The target was a DUF2591 domain-containing protein from Burkholderia.

Target sequence: MHIERLKMLSNMLRTVNPNHFDLGDWVDSPWSTREALAIPSSGLPQRIVECGTTACAVGWACTTPEFQAQGLSYKWDEVCYSSALSPTFDGKESWEAVCAFFEIDRPTADYLFSHHEYEVGRATPPSDVVERIEAVIRGEGTHG

Starting nanobody (VHH), numbered sequentially along the chain: EVQLVESGGGLVQAGGSLRLSCVASGITLENNYLAWYRQPPGNERDWVATIYRDHTYYADSVKGRFTVSRDNAKNTLYLQMNSLEPEDTATYYCWDFTNFIWGQGTLVTVSS

The two are predicted to dock like this:
Amino acid sequence: MHIERLKMLSNMLRTVNPNHFDLGDWVDSPWSTREALAIPSSGLPQRIVECGTTACAVGWACTTPEFQAQGLSYKWDEVCYSSALSPTFDGKESWEAVCAFFEIDRPTADYLFSHHEYEVGRATPPSDVVERIEAVIRGEGTHG
Amino acid sequence: EVQLVESGGGLVQAGGSLRLSCVASGITLENNYLAWYRQPPGNERDWVATIYRDHTYYADSVKGRFTVSRDNAKNTLYLQMNSLEPEDTATYYCWDFTNFIWGQGTLVTVSS
């Protein structure tokens, strides 16, 4: 378990606007693949807000430069004339990238980051994710 | 209403130092997720440093040379830049991630 990386995420999430937070998608993309690829890395967080769309916890992290400096990144895939973002790390994608970056097993990653593991589902606020991250760091969460 | 205003830029010789300031009005910076970015001439904005409460993070290119800090009483974000290199030449912007607000920028020119 990479405690410092989980603390970085907890700290960032404390400041994320709940109106732009949704556990249902890495990023809820309104862009075509060509449009998405044209967005500078430094500009993607602002584009999410300006377009009135959302990202999940890891979606926000992989667009944020301090996480990118540690090798967490993203790629755009084409899905039915639209774009879809997936996190990447160390040649891995999606949930495998999440597990590798935070050094956690899949059950722990699901407990922290999957809307299926929260009672309120997609409507889970950032503060609830923060609470679970802090509990896992203290050894009170799901065992890996 | 809500503004971030950078100052402290200027011309400096390589090896020199500058301190940039970003003064906020209309918001309180204390618990905000704040960053410095820079835009070299003809290039995209690059991340420099981030501060949240007592946590700081730095781009590899500036680690050990730059220090980000905040003075809550003055509602001001600082960037102390030491051992400046010509590659540090850029317009420096403060960024409030919490409110999605950019400052207007302050130009730093490092001559060899």

All structures and binding effects described here were predicted by computation, and none was measured in a laboratory.

Giving the starting binder R53E and Y57A was predicted to make it bind far worse. In CDR2, Arg53 had sat near the target's like-charged Arg14, while Tyr57 lay against the target's Met8 and Glu66. The variant had no reliable pose. Glutamate should have relieved the repulsion, so losing the tyrosine ring may have outweighed that benefit, although the two effects could not be separated.

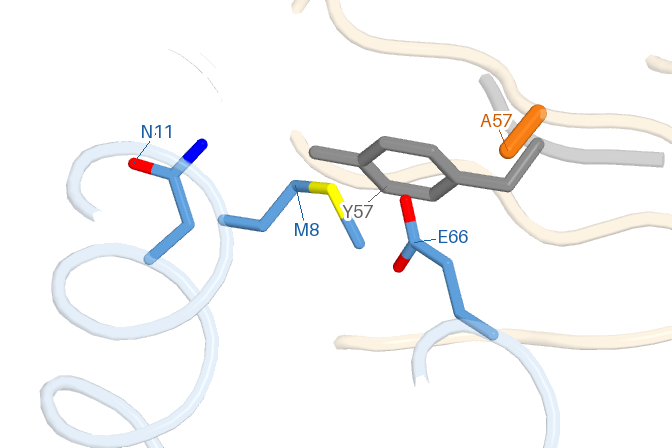
Y57A beside target Met8, Asn11 and Glu66, with the old side chain in gray, the new one in orange and target residues in blue. Throughout, dashed lines are the polar contacts of just the one model drawn; the description keeps to bonds found in a majority of the models.

Predicted binding after Y52V and F100D deteriorated, and no dependable placement was found. The binder's Tyr52 (CDR2) had covered Asn11, Arg14 and Thr15 on a target helix, and its Phe100 (CDR3) had nestled among the target's Pro45, Gln46, Val49 and Trp60. Valine offered less reach, and aspartate would have put a charge in a largely nonpolar patch.

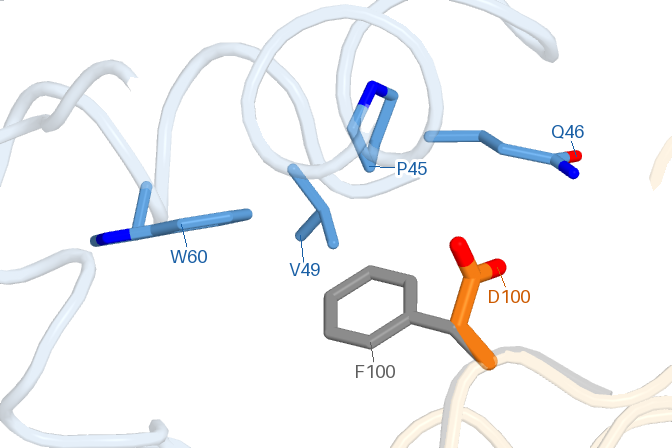
F100D, overlaid on the earlier pose, with target Pro45, Gln46, Val49 and Trp60.

The Y33F/Y57Q variant's engagement with the target likely faded sharply. In CDR1, Tyr33 had rested on the target's Met12, Thr15 and Glu66 and donated a hydrogen bond to Glu66. Phenylalanine lacked the hydroxyl for that bond, while glutamine at 57 was a more polar partner for target Met8. Either could explain why the complex was not modelled convincingly.

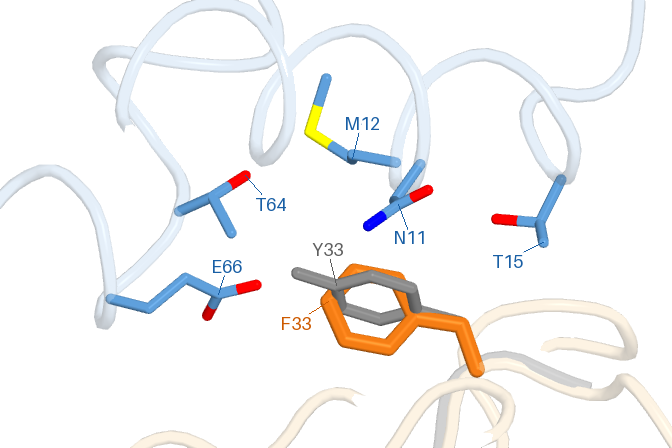
Y33F, overlaid on the earlier pose, with target Asn11, Met12, Thr15, Thr64 and Glu66.

Variant Y33L/Y57F came out as likely far looser than the current lead, still the starting design. Its pose was uncertain. Phe57 preserved a ring for the target's Met8 and Glu66, but neither new side chain could hydrogen-bond to the glutamate. Nonpolar bulk alone seemed a poor fit around this acidic residue.

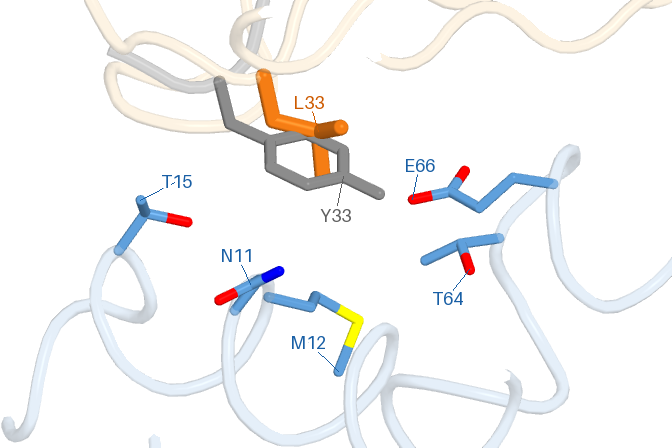
Y33L with target Asn11, Met12, Thr15, Thr64 and Glu66.

With Y33W and Y57M, the binder was expected to bind far better. Trp33 kept the tyrosine's contacts with target Met12, Thr15 and Glu66, including the hydrogen bond, and also reached Asn11. Its indole offered a broader face while still carrying an NH donor. Met57 took over the contacts with target Met8 and Glu66, where its flexible chain may have fitted comfortably. Neither mutation could be credited alone, and both were carried forward in the new current lead.

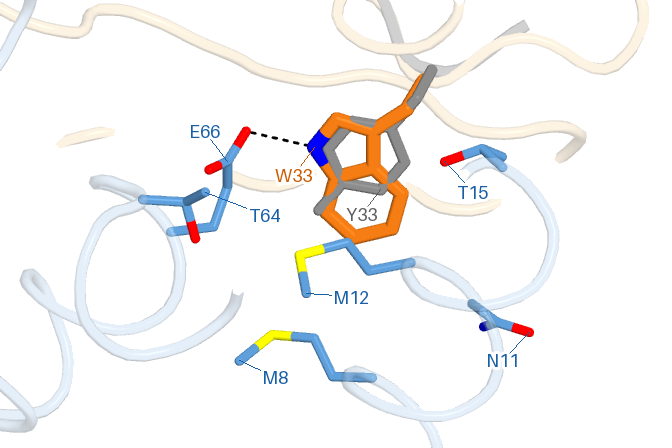
Y33W with target Met8, Asn11, Met12, Thr15, Thr64 and Glu66.

Modelled binding after W33F and T50K deteriorated greatly. In the current lead, both Trp33 and Thr50 (CDR2) touched and hydrogen-bonded to the target's Glu66. Phenylalanine removed the donor at 33. Lysine could in principle have paired with the glutamate, but may have been too long for the space threonine occupied. No trustworthy pose emerged to test that idea.

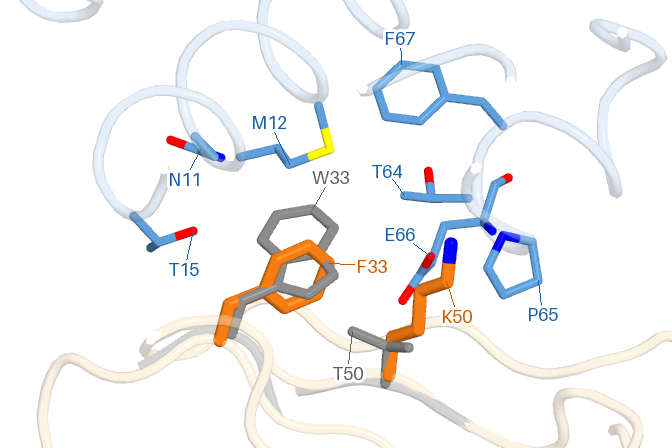
W33F and T50K, overlaid on the earlier pose, with target Asn11, Met12, Thr15, Thr64, Pro65, Glu66 and Phe67.

The T98I/F100Y variant's hold on the target likely weakened greatly, and its position was unresolved. In CDR3, Thr98 had leaned on target Thr15, and Phe100 on Pro45, Val49 and Trp60. Isoleucine swapped a hydroxyl for more hydrocarbon, while tyrosine added a hydroxyl facing nonpolar surroundings. Both changes were modest, which suggested that at least one site had little tolerance.

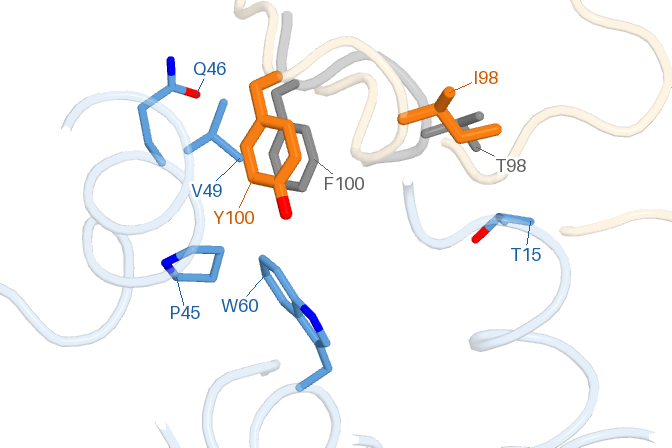
F100Y and T98I, overlaid on the earlier pose, with target Thr15, Pro45, Gln46, Val49 and Trp60.

For Y52G with F100H, the prediction was a far looser binder than the current lead. Glycine removed the side chain that had covered target Asn11 and Thr15, and probably made CDR2 more flexible. Histidine retained a ring for the patch around target Trp60, but a smaller and more polar one. The binder could not be placed with any certainty.

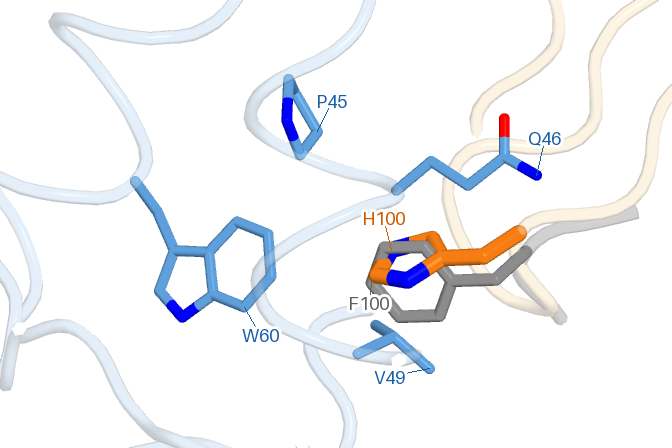
F100H with target Pro45, Gln46, Val49 and Trp60.

Introducing T50H and Y52L was predicted to make the binder bind far worse, with no settled pose. Histidine could donate a hydrogen bond, but its ring may not have fitted where Thr50 met the target's Glu66. Leucine replaced the flat face of Tyr52 with a shorter, branched group that probably covered target Asn11 and Thr15 less well.

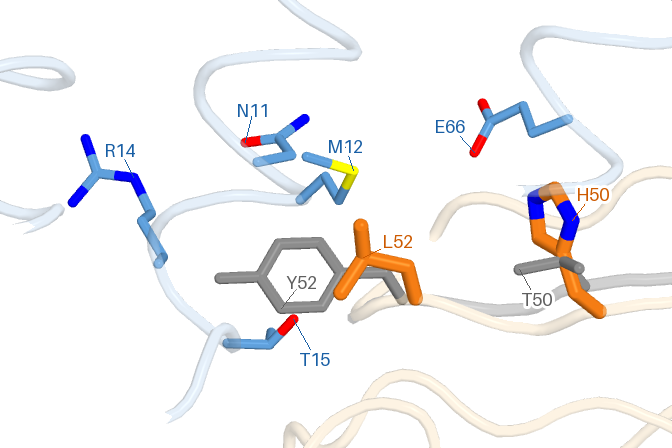
Y52L and T50H with target Asn11, Met12, Arg14, Thr15 and Glu66.

Computed binding after W33N and F97Y deteriorated severely. The binder's Phe97 (CDR3) had occupied a mostly hydrophobic site formed by the target's Met12, Val16, Trp60 and Thr64, where an added hydroxyl might have been crowded or left without a partner. Asparagine at 33 kept a donor but gave up the indole's broad surface. The variant yielded no credible complex.

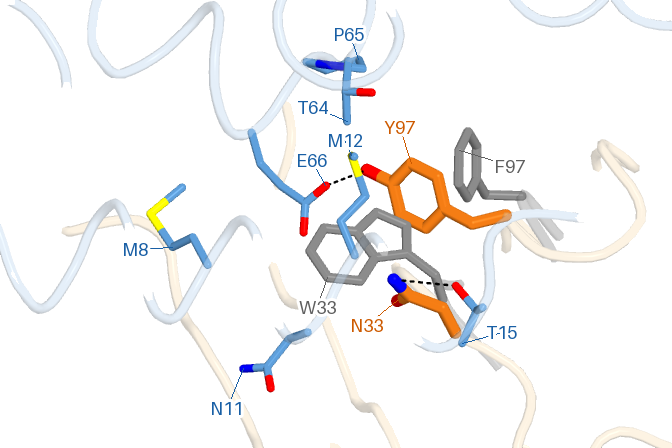
F97Y and W33N with target Met8, Asn11, Met12, Thr15, Thr64, Pro65 and Glu66.

The Y52D/T98V variant's engagement likely fell away steeply, leaving no well-defined pose. Both original residues had touched the target's Thr15. Aspartate might have been attracted to nearby target Arg14, but could not replace the ring lying over Asn11 and Thr15. Valine matched threonine's shape without its hydroxyl, and its own contribution remained unknown.

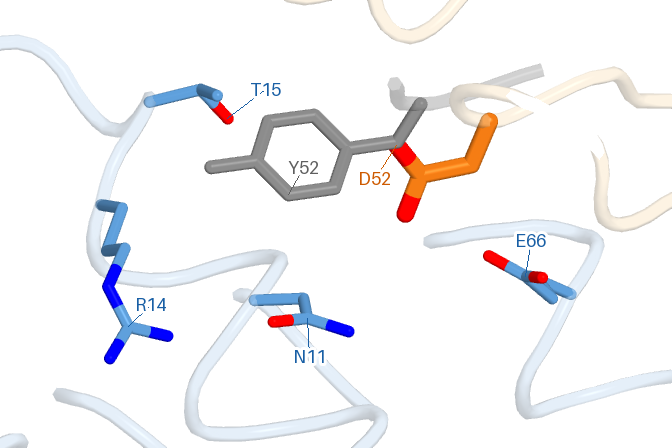
Y52D with target Asn11, Arg14, Thr15 and Glu66.

Variant N31D/H55Y came out as likely tighter than the current lead. In CDR2, His55 had only grazed the target's Asn11, whereas the larger Tyr55 settled against it. In CDR1, Asp31 merely brushed target Thr15, as Asn31 had. The visible gain was therefore at 55, although a contribution from the added negative charge could not be excluded. Both mutations joined Y33W and Y57M in the current lead.

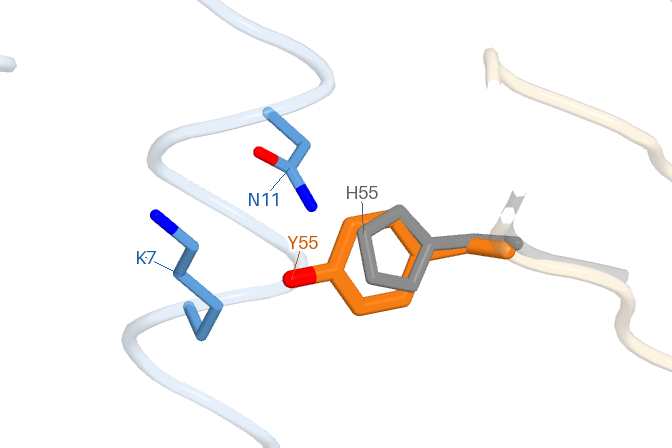
H55Y with target Lys7 and Asn11.

Given W33Q and F100V, the binder was expected to bind far worse. Glutamine could still offer a hydrogen bond to target Glu66, but had little of tryptophan's surface for Asn11, Met12 and Thr15. Valine stayed nonpolar but was probably too short to span the target's Pro45, Val49 and Trp60. No reliable arrangement was obtained.

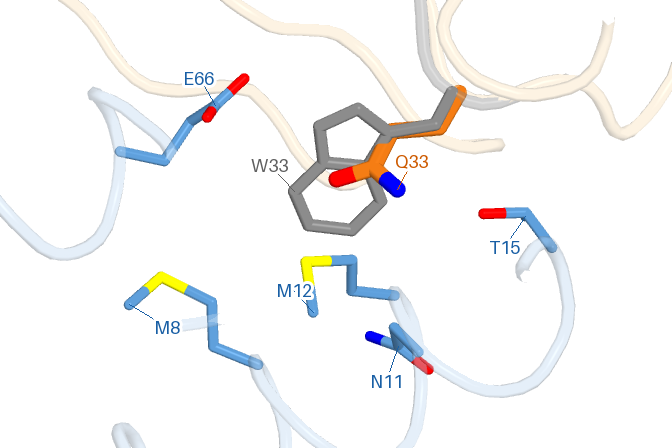
W33Q, overlaid on the earlier pose, with target Met8, Asn11, Met12, Thr15 and Glu66.

Predicted binding after Y52G and F97L deteriorated by a wide margin, and the pose was again uncertain. Leucine kept position 97 hydrophobic, but may have filled the space among target Met12, Val16, Trp60 and Thr64 less well than a phenyl ring. Since glycine also stripped the cover from target Asn11 and Thr15, this was not a clean test of leucine.

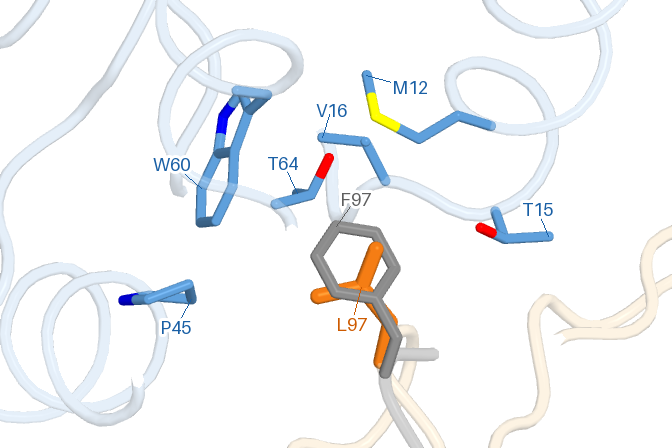
F97L with target Met12, Thr15, Val16, Pro45, Trp60 and Thr64.

The A35E/T50I variant's grip on the target likely slackened greatly. The binder's Ala35 (CDR1) had been just within reach of the target's Glu66, so glutamate there would have brought two negative charges together. Isoleucine at 50 could not make threonine's hydrogen bond to the same residue. Both were plausible causes, but no dependable pose was available to distinguish them.

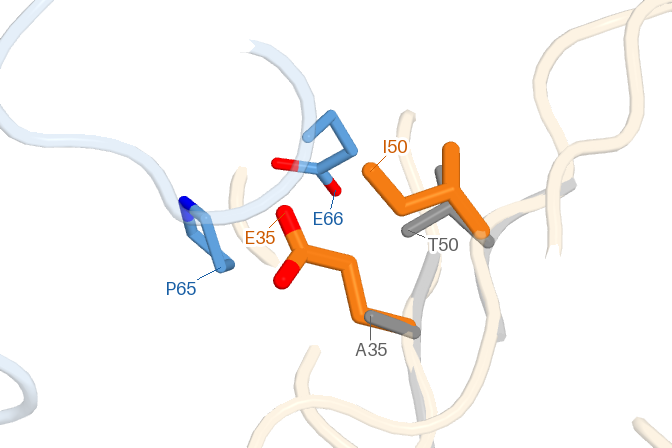
T50I and A35E, overlaid on the earlier pose, with target Pro65 and Glu66.

For Y52F with F100Y, the prediction was a far looser binder than the current lead. Phe52 stayed on target Asn11 and Thr15 and also met Arg14. Tyr100 kept Val49 and Trp60 but lost Pro45, and the binder's Arg53 came close to the target's Arg14, as in the starting design. Moving a hydroxyl from one ring to the other may thus have shifted the binder, costing nonpolar contact and restoring a repulsion.

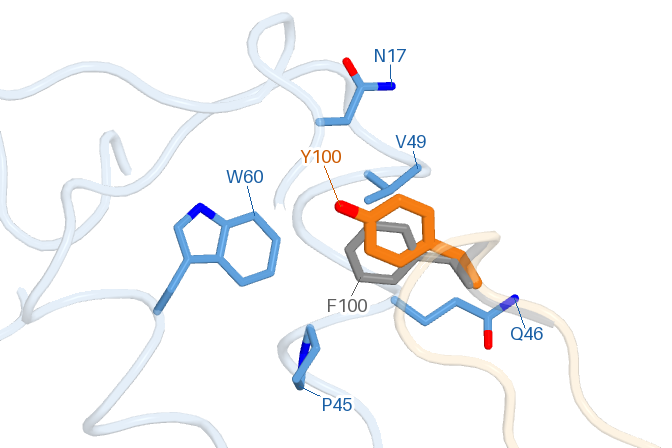
F100Y with target Asn17, Pro45, Gln46, Val49 and Trp60.

Adding Y52H and F100L to the binder was predicted to make it bind far worse. Histidine offered target Asn11 and Thr15 a smaller ring than tyrosine had. Leucine suited the nonpolar character of target Pro45, Val49 and Trp60, but lacked phenylalanine's flat face and reach. The complex was poorly defined, so these explanations remained tentative.

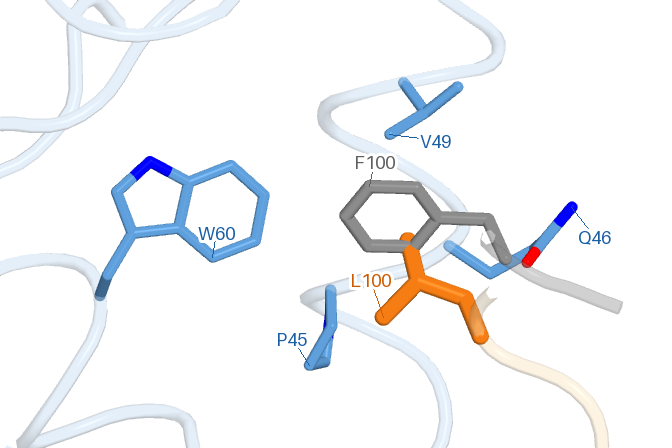
F100L with target Pro45, Gln46, Val49 and Trp60.

Modelled binding after W33V and F100L deteriorated heavily, without a convincing pose. Valine could neither hydrogen-bond to the target's Glu66 nor be expected to stretch across Asn11, Met12 and Thr15. Leucine again removed the ring beside target Trp60. Keeping both positions hydrophobic was apparently not enough.

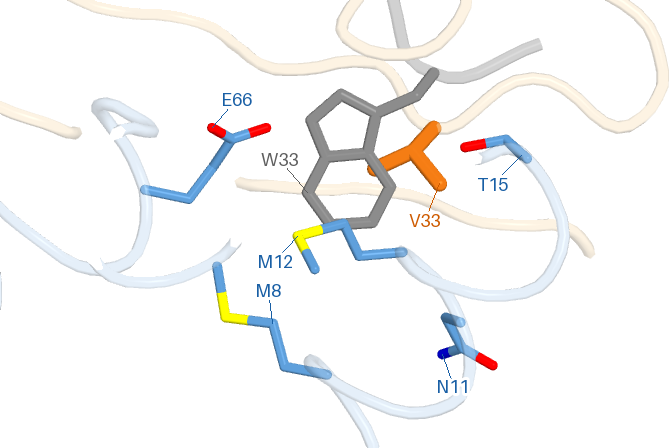
W33V with target Met8, Asn11, Met12, Thr15 and Glu66.

The best design overall carried N31D, Y33W, H55Y and Y57M. It was predicted to bind far better than the starting nanobody, with a confidently modelled interface.

Final sequence: EVQLVESGGGLVQAGGSLRLSCVASGITLEDNWLAWYRQPPGNERDWVATIYRDYTMYADSVKGRFTVSRDNAKNTLYLQMNSLEPEDTATYYCWDFTNFIWGQGTLVTVSS

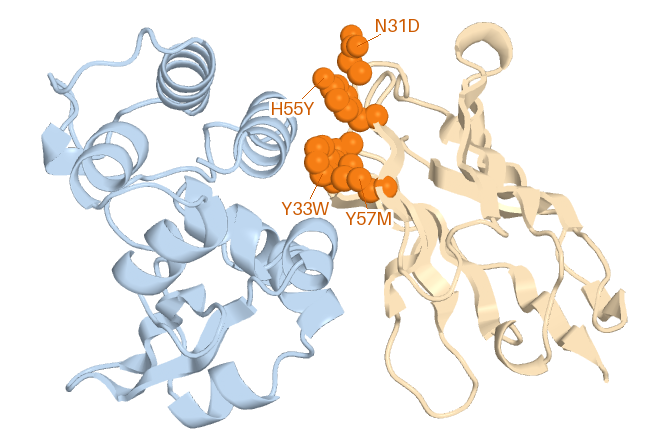
The whole final complex, with the target in pale blue, the binder in pale orange and side chains that differ from the start as orange spheres.

Taken together, the predictions favored broad aromatic side chains against the target's Met8-to-Thr15 helix and hydrogen-bond donors around its Glu66. Binder position 33 served both needs, and tryptophan supplied the large face and the donor together. Compact Thr50 provided another bond to Glu66, and Met57 lay between that residue and Met8. Along the helix, the preferred binder had Tyr52 over Asn11 and Thr15, Tyr55 against Asn11 and Thr98 against Thr15.

On the nonpolar surface around the target's Trp60, the predictions favored plain phenyl rings, with the binder's Phe97 also meeting Met12, Val16 and Thr64, and its Phe100 meeting Pro45 and Val49. The framework completed the interface, with Tyr37 and Trp47 on target Pro65 and Trp47 extending to Glu66 and Ala69.

The predictions argued against shrinking the rings at 33, 52, 97 or 100, adding polarity at 97 or 100, and enlarging Thr50. They also suggested avoiding lost donors or added acid near target Glu66, and positive charge close to target Arg14. Because every variant changed two residues at once, these preferences were inferred from recurring patterns rather than established one position at a time.